# Shaping a minibinder's interface with the ribonuclease P protein

The target is the protein component of ribonuclease P from Bacteroidales.

Target sequence: MTPPQGHTLTKEERLCGKTTVSALISSGKWGTTPHLRFCWAAGRDTGLNRLMVSVPKKFFKRAVKRNLLKRRLRESYRLQKELLAATGVDLLLAYSHPEVADSAVLFAEVTEILQRISAKLAAE

Starting binder sequence: QSAAERILALLERAFTASKEEQNRIFDEVAEIKFANAPPSRIDGITEKEFREFLYYHVGDEIWNQ

Predicted complex (target, then binder):
């Protein structure tokens, strides 16, 4: 048996598919942090929250650095996804800085993003 | 047709387009999104940031995975 699911990202928690991403971009809400831009939507028919991460080739031509940043973003989300007090949230995190940020910086920015989304949903 | 419906239709067309056509369509998407007012602070993104997202994340990475 693998470790308990509470700290893993399952296949059902992956935001994927061109139609799904296009729908998110067309009607989602946006925000920024120093290293990230993000887009999110709530109220979809799924019960699970879903995540997509993106790191641009413009700044990181080698896949090793892109994969490192993707891993840091996924880990930062995985460890604090319970901060989203809602279900059915789709979130896209796009790395938007020319330099590699360390794990602690990205963890703090993801904390802020999840808290801002949760606060917005509570105010509705 | 709402702005969101217009944007969705454009993105679906851009998905199958050449890179040159795709970037032209992304420009049109950005013009629609920013035609009337900036978004709220929690939804805030500048037009420049949004255009860069379309080019460097959607066109260059997400759709080419």
């Amino acid at each position: 048996m693998t470790p308990p699911q509470g700290h893993t990202l399952t296949k059902e928690e992956r935001l994927c598919g061109k139609t799904t991403v296009s729908a998110l971009i067309s009607s989602g809400k946006w925000g920024t942090t120093p290293h990230l831009r993000f887009c999110w939507a709530a109220g979809r028919d799924t019960g699970l929250n879903r995540l997509m991460v993106s790191v641009p080739k413009k700044f990181f031509k080698r896949a090793v650095k892109r994969n490192l940043l993707k891993r840091r973003l996924r880990e930062s989300y995985r460890l604090q996804k319970e901060l989203l007090a809602a279900t059915g949230v789709d979130l896209l995190l796009a790395y938007s800085h020319p330099e590699v940020a360390d794990s602690a910086v990205l963890f703090a920015e993801v904390t802020e993003i999840l808290q801002r989304i949760s606060a917005k949903l509570a105010a509705e | 047709q709402s702005a969101a419906e217009r944007i969705l239709a454009l993105l679906e067309r851009a998905f199958t387009a050449s890179k040159e056509e795709q970037n032209r369509i992304f420009d049109e998407v950005a013009e629609i999104k920013f035609a009337n007012a900036p978004p709220s602070r929690i939804d805030g993104i500048t037009e420049k940031e949004f255009r860069e997202f379309l080019y460097y994340h959607v066109g260059d990475e997400i759709w080419n995975q």

All structures and binding outcomes described here are computed predictions, not measurements.

## The binder's helices and the loop beside target W30

The first variant combines L11Q, I45L, F53M and E61M, which leave the design a far weaker predicted binder than the reference, meaning the best design so far (for now, the starting one). In the reference, binder L11, I45 and F53 together cover a hydrophobic surface formed by target I25, W30, L92 and A94, while binder E61 forms a salt bridge with target K70. The variant cannot be placed reliably on the target, and no single edit can be blamed.

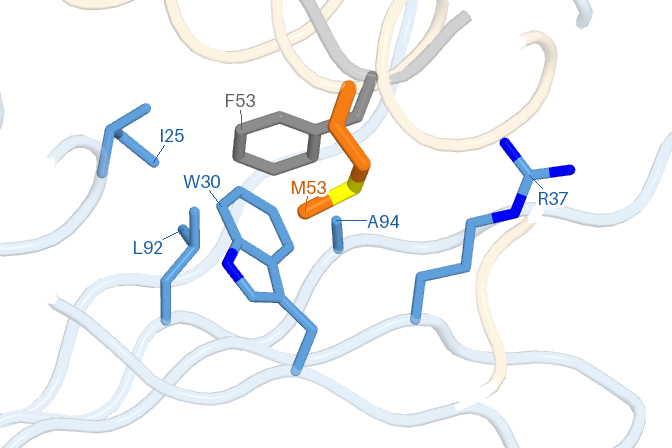
The F53M edit near target I25, W30, R37, L92 and A94, with the old side chain in gray, the new one in orange and target residues in blue. Only one of the repeated predictions is pictured each time, with dashes for its possible hydrogen bonds; some don't hold up in repeat predictions, and the text doesn't count them.

Modeled next is L8Q, in binder helix 1, and it appears to leave binding about the same. The leucine rests against target S22, and the glutamine reaches both S22 and A23, while contacts with target K29 and V21 drop away elsewhere. This position seems not to need a hydrophobic side chain. The reference is unchanged.

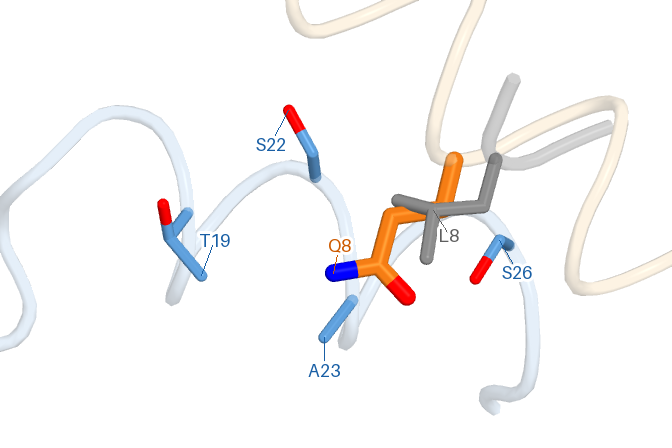
The L8Q edit beside target T19, S22, A23 and S26.

Engineered into the reference, D43M loosens predicted binding sharply. Binder D43 lies in a loop against target K29 and W30, and its backbone hydrogen-bonds to that of W30. Methionine touches target W30, T32 and R37 but loses the bond. The whole binder shifts, and its I7 and L11 leave their places on the target helix. A side chain can evidently matter to a backbone bond, perhaps by setting the shape of the loop.

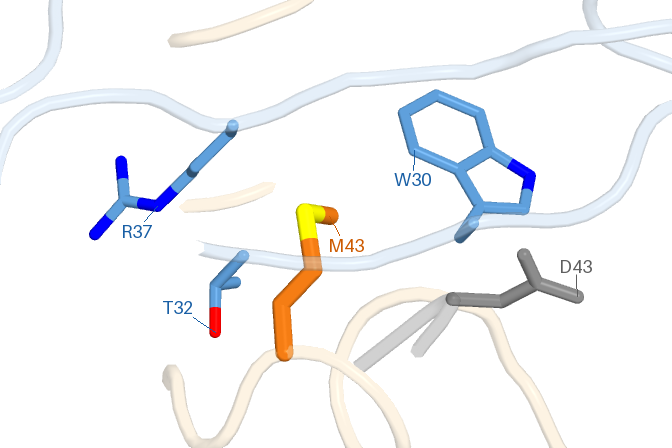
The D43M edit near target W30, T32 and R37, with the old binder laid onto the new pose.

Together, D43I, E49L, H57N and I62L make the design a much weaker binder in the prediction. The original residues span the site: binder D43 pairs with target W30, binder E49 meets target R37, binder H57 hydrogen-bonds to target S54 and Y95, and binder I62 sits against target V21, M52 and S54. No dependable bound arrangement emerges, so the effects of the edits cannot be separated.

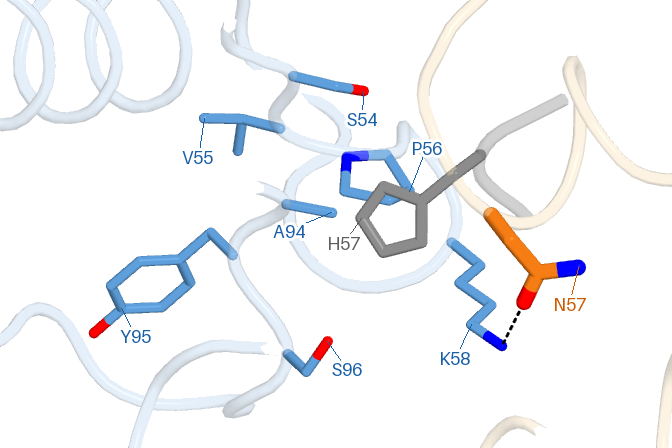
The H57N edit among target S54, V55, P56, A94 and Y95.

D43F is modeled alone, and it appears to impair binding severely. Where the aspartate holds the loop against target K29 and W30, the phenylalanine variant has no trustworthy placement at all. Methionine, isoleucine (among other edits) and phenylalanine have now all fared badly here, suggesting that this loop prefers a small polar residue to a hydrophobic one.

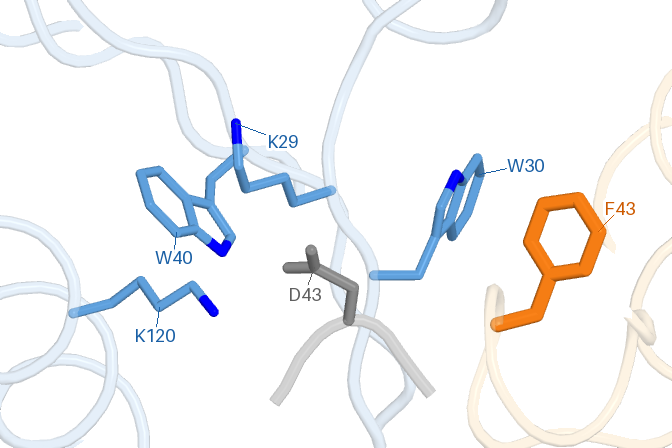
The D43F edit near target K29, W30, W40 and K120, with the variant laid onto the earlier design's pose.

## Helix 3 and its flanking loops

Introduced into helix 3 of the reference, H57L weakens predicted binding. The histidine hydrogen-bonds to target S54 and to the backbone of target Y95. Leucine still fits against target S54, V55, P56 and A94, but its side chain can make neither bond, and the hydrogen bond from binder Y56 to target K58 also disappears. Filling this site is apparently not enough without polar atoms to match the target's.

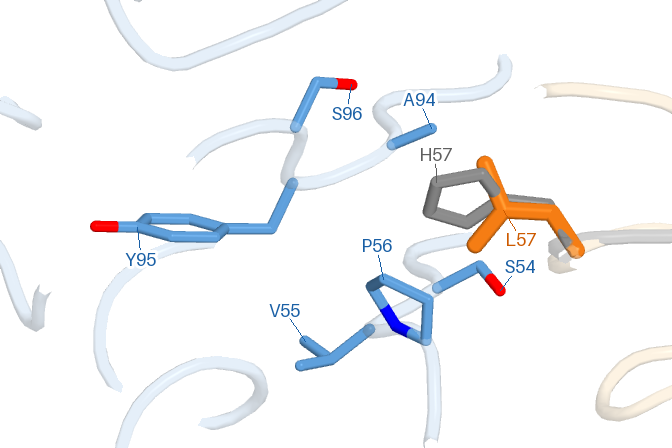
The H57L edit surrounded by target S54, V55, P56, A94 and Y95.

I42R leaves the design a stronger predicted binder, and this variant becomes the reference. The contacts do not explain the gain: the loop isoleucine only grazes target W30, the arginine has no lasting partner, and binder D43 loses touch with target K29. A charged side chain may simply suit a loop position that has little target surface to cover.

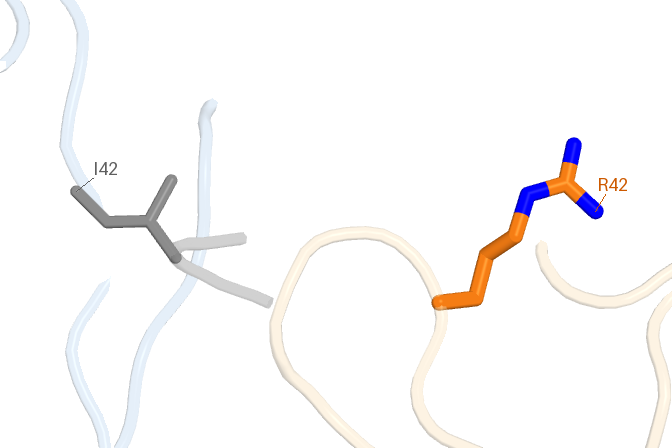
The I42R edit, with the old binder laid onto the new pose and no target residue near enough to draw.

H57L is modeled again, now alongside R42, and it appears to impair binding greatly. Leucine stays against target V55, P56 and A94, and its backbone forms a hydrogen bond to target S54, but the link to target Y95 is absent. Binder E49 also trades its salt bridge with target R37 for a backbone hydrogen bond. Losses in both backgrounds point to the value of the histidine's polar ring.

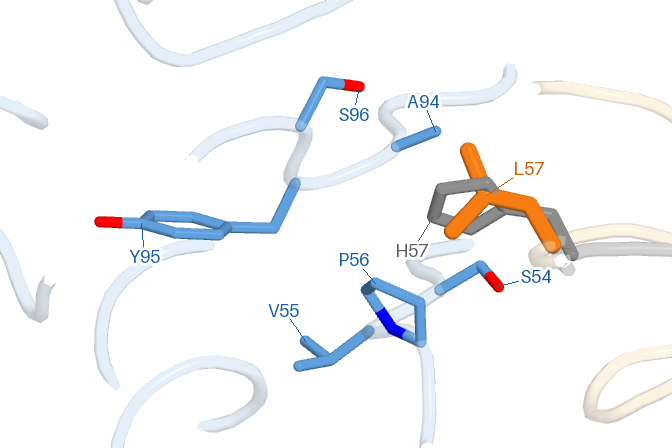
The H57L edit beside target S54, V55, P56, A94, Y95 and S96.

Built into the reference, I62L roughly preserves predicted binding. In the binder's C-terminal loop, isoleucine touches target V21, M52, S54 and L92, whereas leucine keeps only M52 and S54. The site seems to tolerate a differently branched side chain of the same size, even with less contact. The edit is not carried forward.

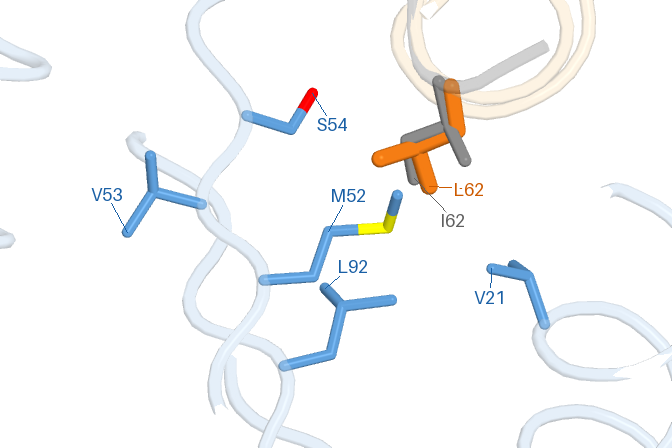
The I62L edit near target V21, M52, S54 and L92.

R41Q and E61D together yield a stronger predicted binder, and both enter the reference. Binder R41 hardly reaches target T32, and the glutamine makes no consistent contact. At binder position 61, aspartate keeps the salt bridge with target K70 and adds hydrogen bonds to target S54 and the backbone of V55. The shorter acid plausibly holds its carboxylate where it can serve these partners at once, although neither edit is tested alone.

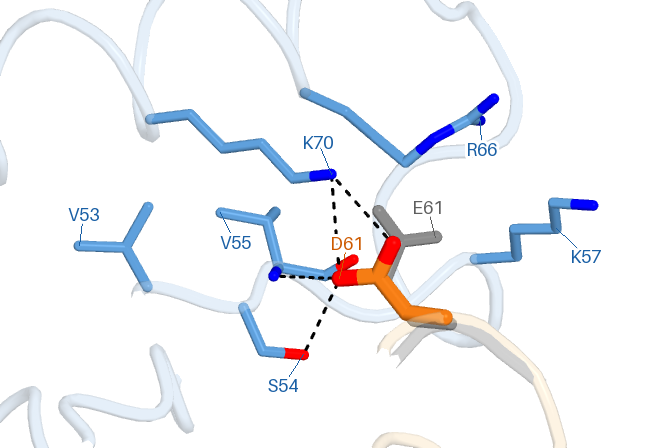
The E61D edit among target S54, V55, K57, R66 and K70.

Placed in the new reference, F53Y loosens modeled binding. Both rings lie against target I25, W30, L92 and A94, and binder V58 even gains contact with I25, so lost contacts are not the explanation. More likely, the added hydroxyl sheds water to enter a hydrophobic patch and finds no hydrogen bond in return.

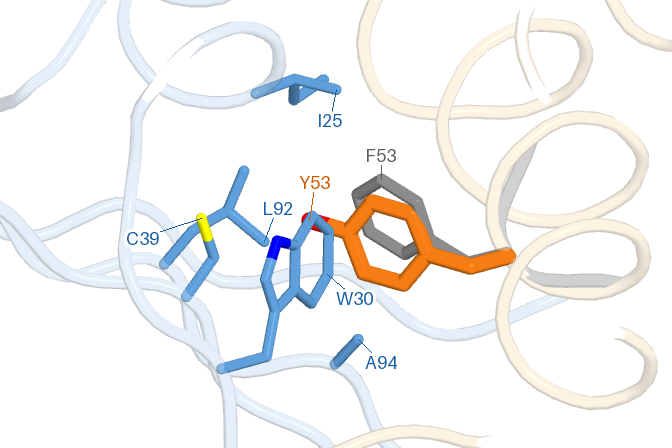
The F53Y edit against target I25, W30, C39, L92 and A94.

## The target helix and the strands bearing W30 and R37

The combination of L8Q, K33F, E49Q and G59P leaves the design a stronger binder by prediction, and all four edits are carried forward. In helix 2, binder F33 settles against target W30, which the lysine only brushes. Binder Q8 keeps target A23 but not S22, binder Q49 stays against target R37 without the salt bridge, and binder P59, like the glycine, makes no lasting contact.

The unedited binder Q41 now hydrogen-bonds to the backbone of target S27 and G28 and pairs its own backbone with that of target W30. The aromatic contact and this loop anchoring are plausible sources of the gain, but the credit belongs to the set.

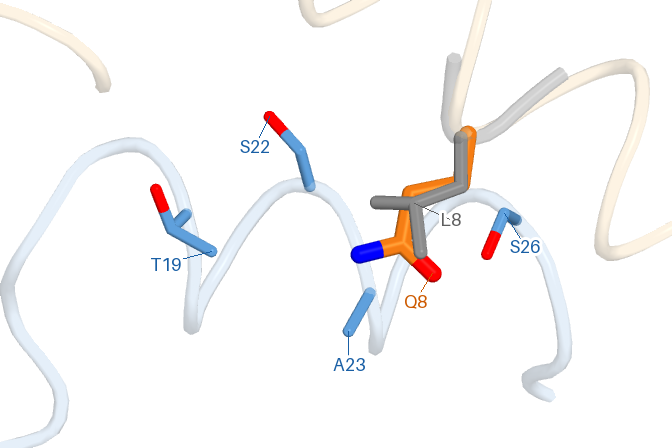
The L8Q edit facing target T19, S22, A23 and S26.

The next variant carries Q41E, R42D, Q49I and Y55K, which in the model appear to impair binding heavily. Binder E41 keeps none of the glutamine's hydrogen bonds, and binder I49 lets go of target R37. Binder positions 42 and 55 have no stable partner before or after. The binder shifts, drawing its H57 away from target S54 and V55. Glutamate lacks the amide that lets glutamine donate hydrogen bonds, which may account for part of the loss.

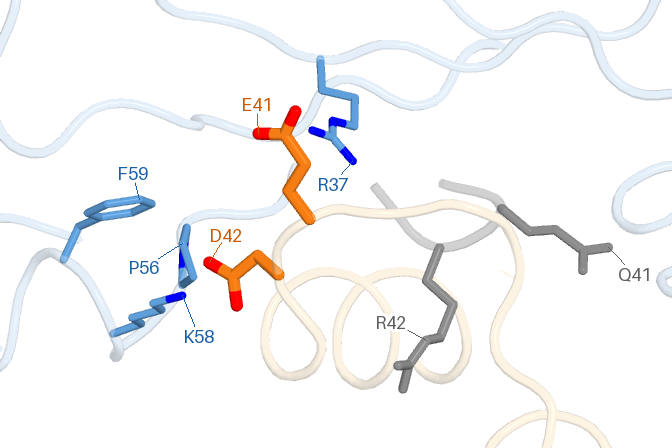
The Q41E and R42D edits with target R37, P56, K58 and F59, the old binder laid onto the new pose.

Engineered into the reference together, A4L, L11S, Q49E and Q65L loosen predicted binding by a wide margin. Binder S11 loses the leucine's hold on target S22 and I25, and binder L65 stays beside target M52 but gives up the hydrogen bond to the backbone of V53. Binder position 4 moves from target S27 to S26. Binder E49 restores the salt bridge with target R37, which evidently cannot offset the other changes.

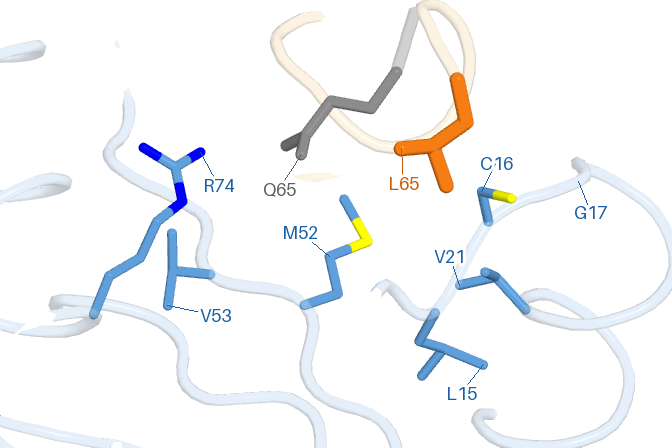
The Q65L edit near target V21, M52, V53 and R74.

F50D alone leaves the design a far weaker predicted binder. In the reference, this helix 3 phenylalanine leans on target W30, and with aspartate no reliable complex is found. A small charged group is probably a poor substitute for a ring beside the tryptophan, and it may also unsettle the binder's own fold.

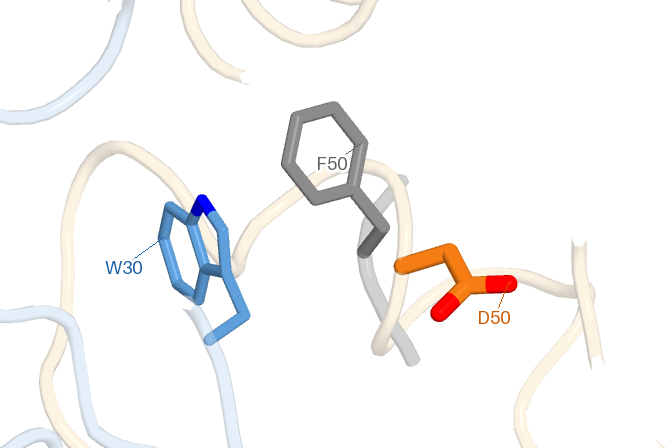
The F50D edit beside target W30, with the variant laid onto the earlier design's pose.

## The ends of the binder and the central patch

Modeled here are I62M and Q65R, and they appear to impair binding. Binder M62 retains target V21, M52 and L92 but loses S54. Binder R65 gives up both the contact with target M52 and the hydrogen bond to the backbone of V53. Binder D60 gains a hydrogen bond to the backbone of target K57, apparently too little to compensate.

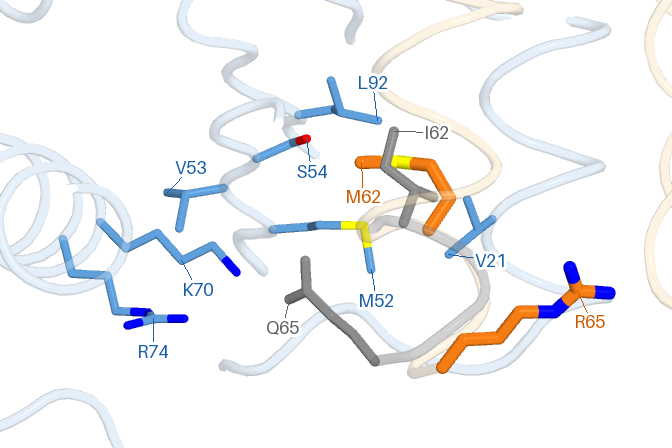
The I62M and Q65R edits among target V21, M52, V53, S54 and L92.

Added to the reference, A4N keeps predicted binding about level and is not retained. Near the start of helix 1, alanine touches target S27, and asparagine reaches S26 as well. This edge of the interface seems to have room for a larger residue without rewarding the added contact.

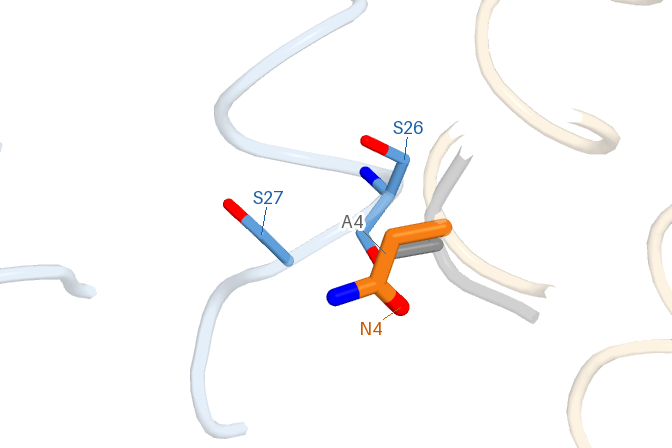
The A4N edit next to target S26 and S27.

Q65W makes the design a weaker binder in the model. The tryptophan lies against target R14 instead of M52, and the hydrogen bond to target V53 is gone. Binder I62 loses target S54, while binder D60 again picks up target K57. This single edit supports the inference that the terminal glutamine is useful for its bond to the target strand.

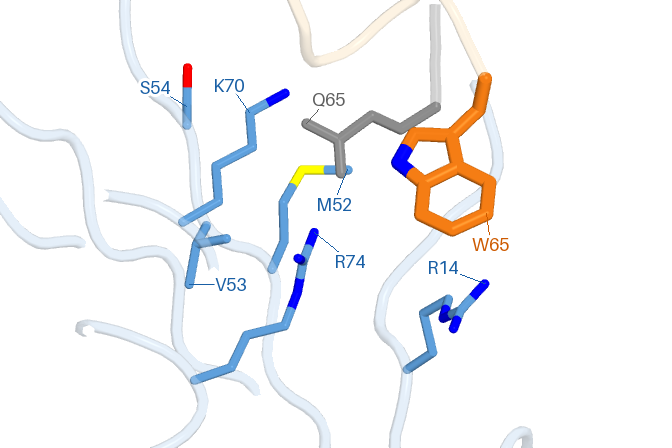
The Q65W edit near target R14, M52, V53 and R74.

When A4L and F53M are modeled together, binding appears essentially unaffected, and the reference stands. Binder L4 adds target S26 to the alanine's contact with S27. Binder M53 keeps target W30 and A94 but exchanges I25 and L92 for R37. Target R37 also gains a salt bridge with binder E52 and a hydrogen bond with the backbone of binder Q49, while binder Q8, L11 and H57 each lose some contact. Flexible, nonpolar methionine seems acceptable here, at least alongside L4.

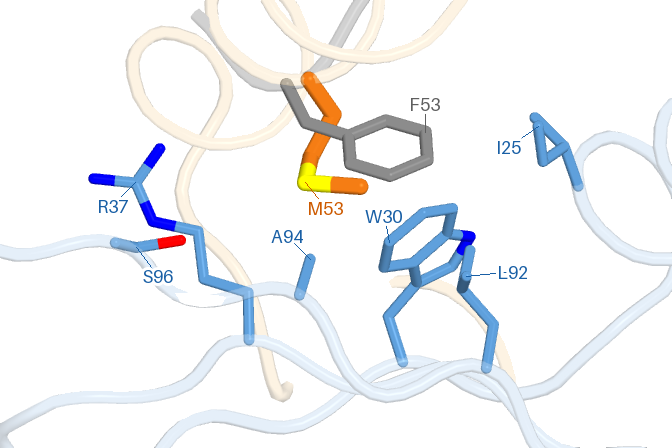
The F53M edit among target I25, W30, R37, L92 and A94.

## The interface as a whole

The best design carries L8Q, K33F, R41Q, I42R, E49Q, G59P and E61D, and it is predicted to bind far better than the starting one.

Final binder sequence: QSAAERIQALLERAFTASKEEQNRIFDEVAEIFFANAPPSQRDGITEKQFREFLYYHVPDDIWNQ

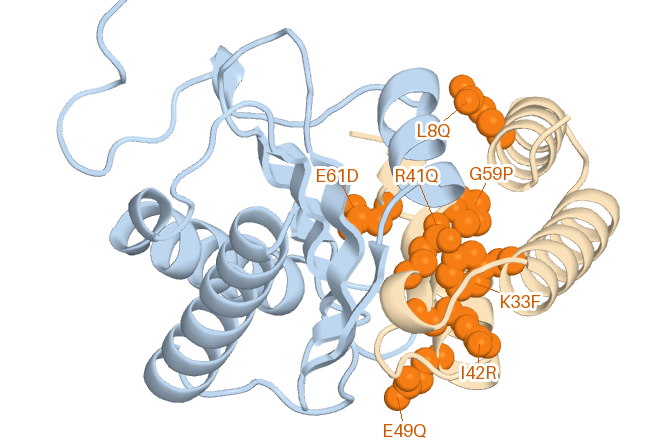
The whole final complex, with the target in pale blue, the binder in pale orange and side chains that differ from the start as orange spheres.

The predictions favor a nonpolar center over target I25, W30, L92 and A94. Binder F50 and F53 supply it, joined by L11, F33 and I45, whose roles rest on contacts and combined edits. Charge at binder position 50 and a hydroxyl at 53 are disfavored, and both variants with a polar residue at 11 fare badly, though each carries other edits.

Around that center, the predictions favor polar side chains that hydrogen-bond to the target's backbone: binder Q41 for target S27 and G28, binder H57 for target Y95, binder D61 for target V55, and binder Q65 for target V53. The histidine and aspartate also bond to target S54, and the aspartate pairs with target K70. Leucine at binder position 57 and tryptophan at 65 weaken predicted binding, as do large hydrophobic residues at 43 in the starting design.

Binder positions 4 and 8 accept either polar or nonpolar residues, 62 accepts isoleucine or leucine, and a salt bridge to target R37 appears dispensable. At binder position 42, the predictions prefer arginine to isoleucine even though it makes no lasting contact with the target.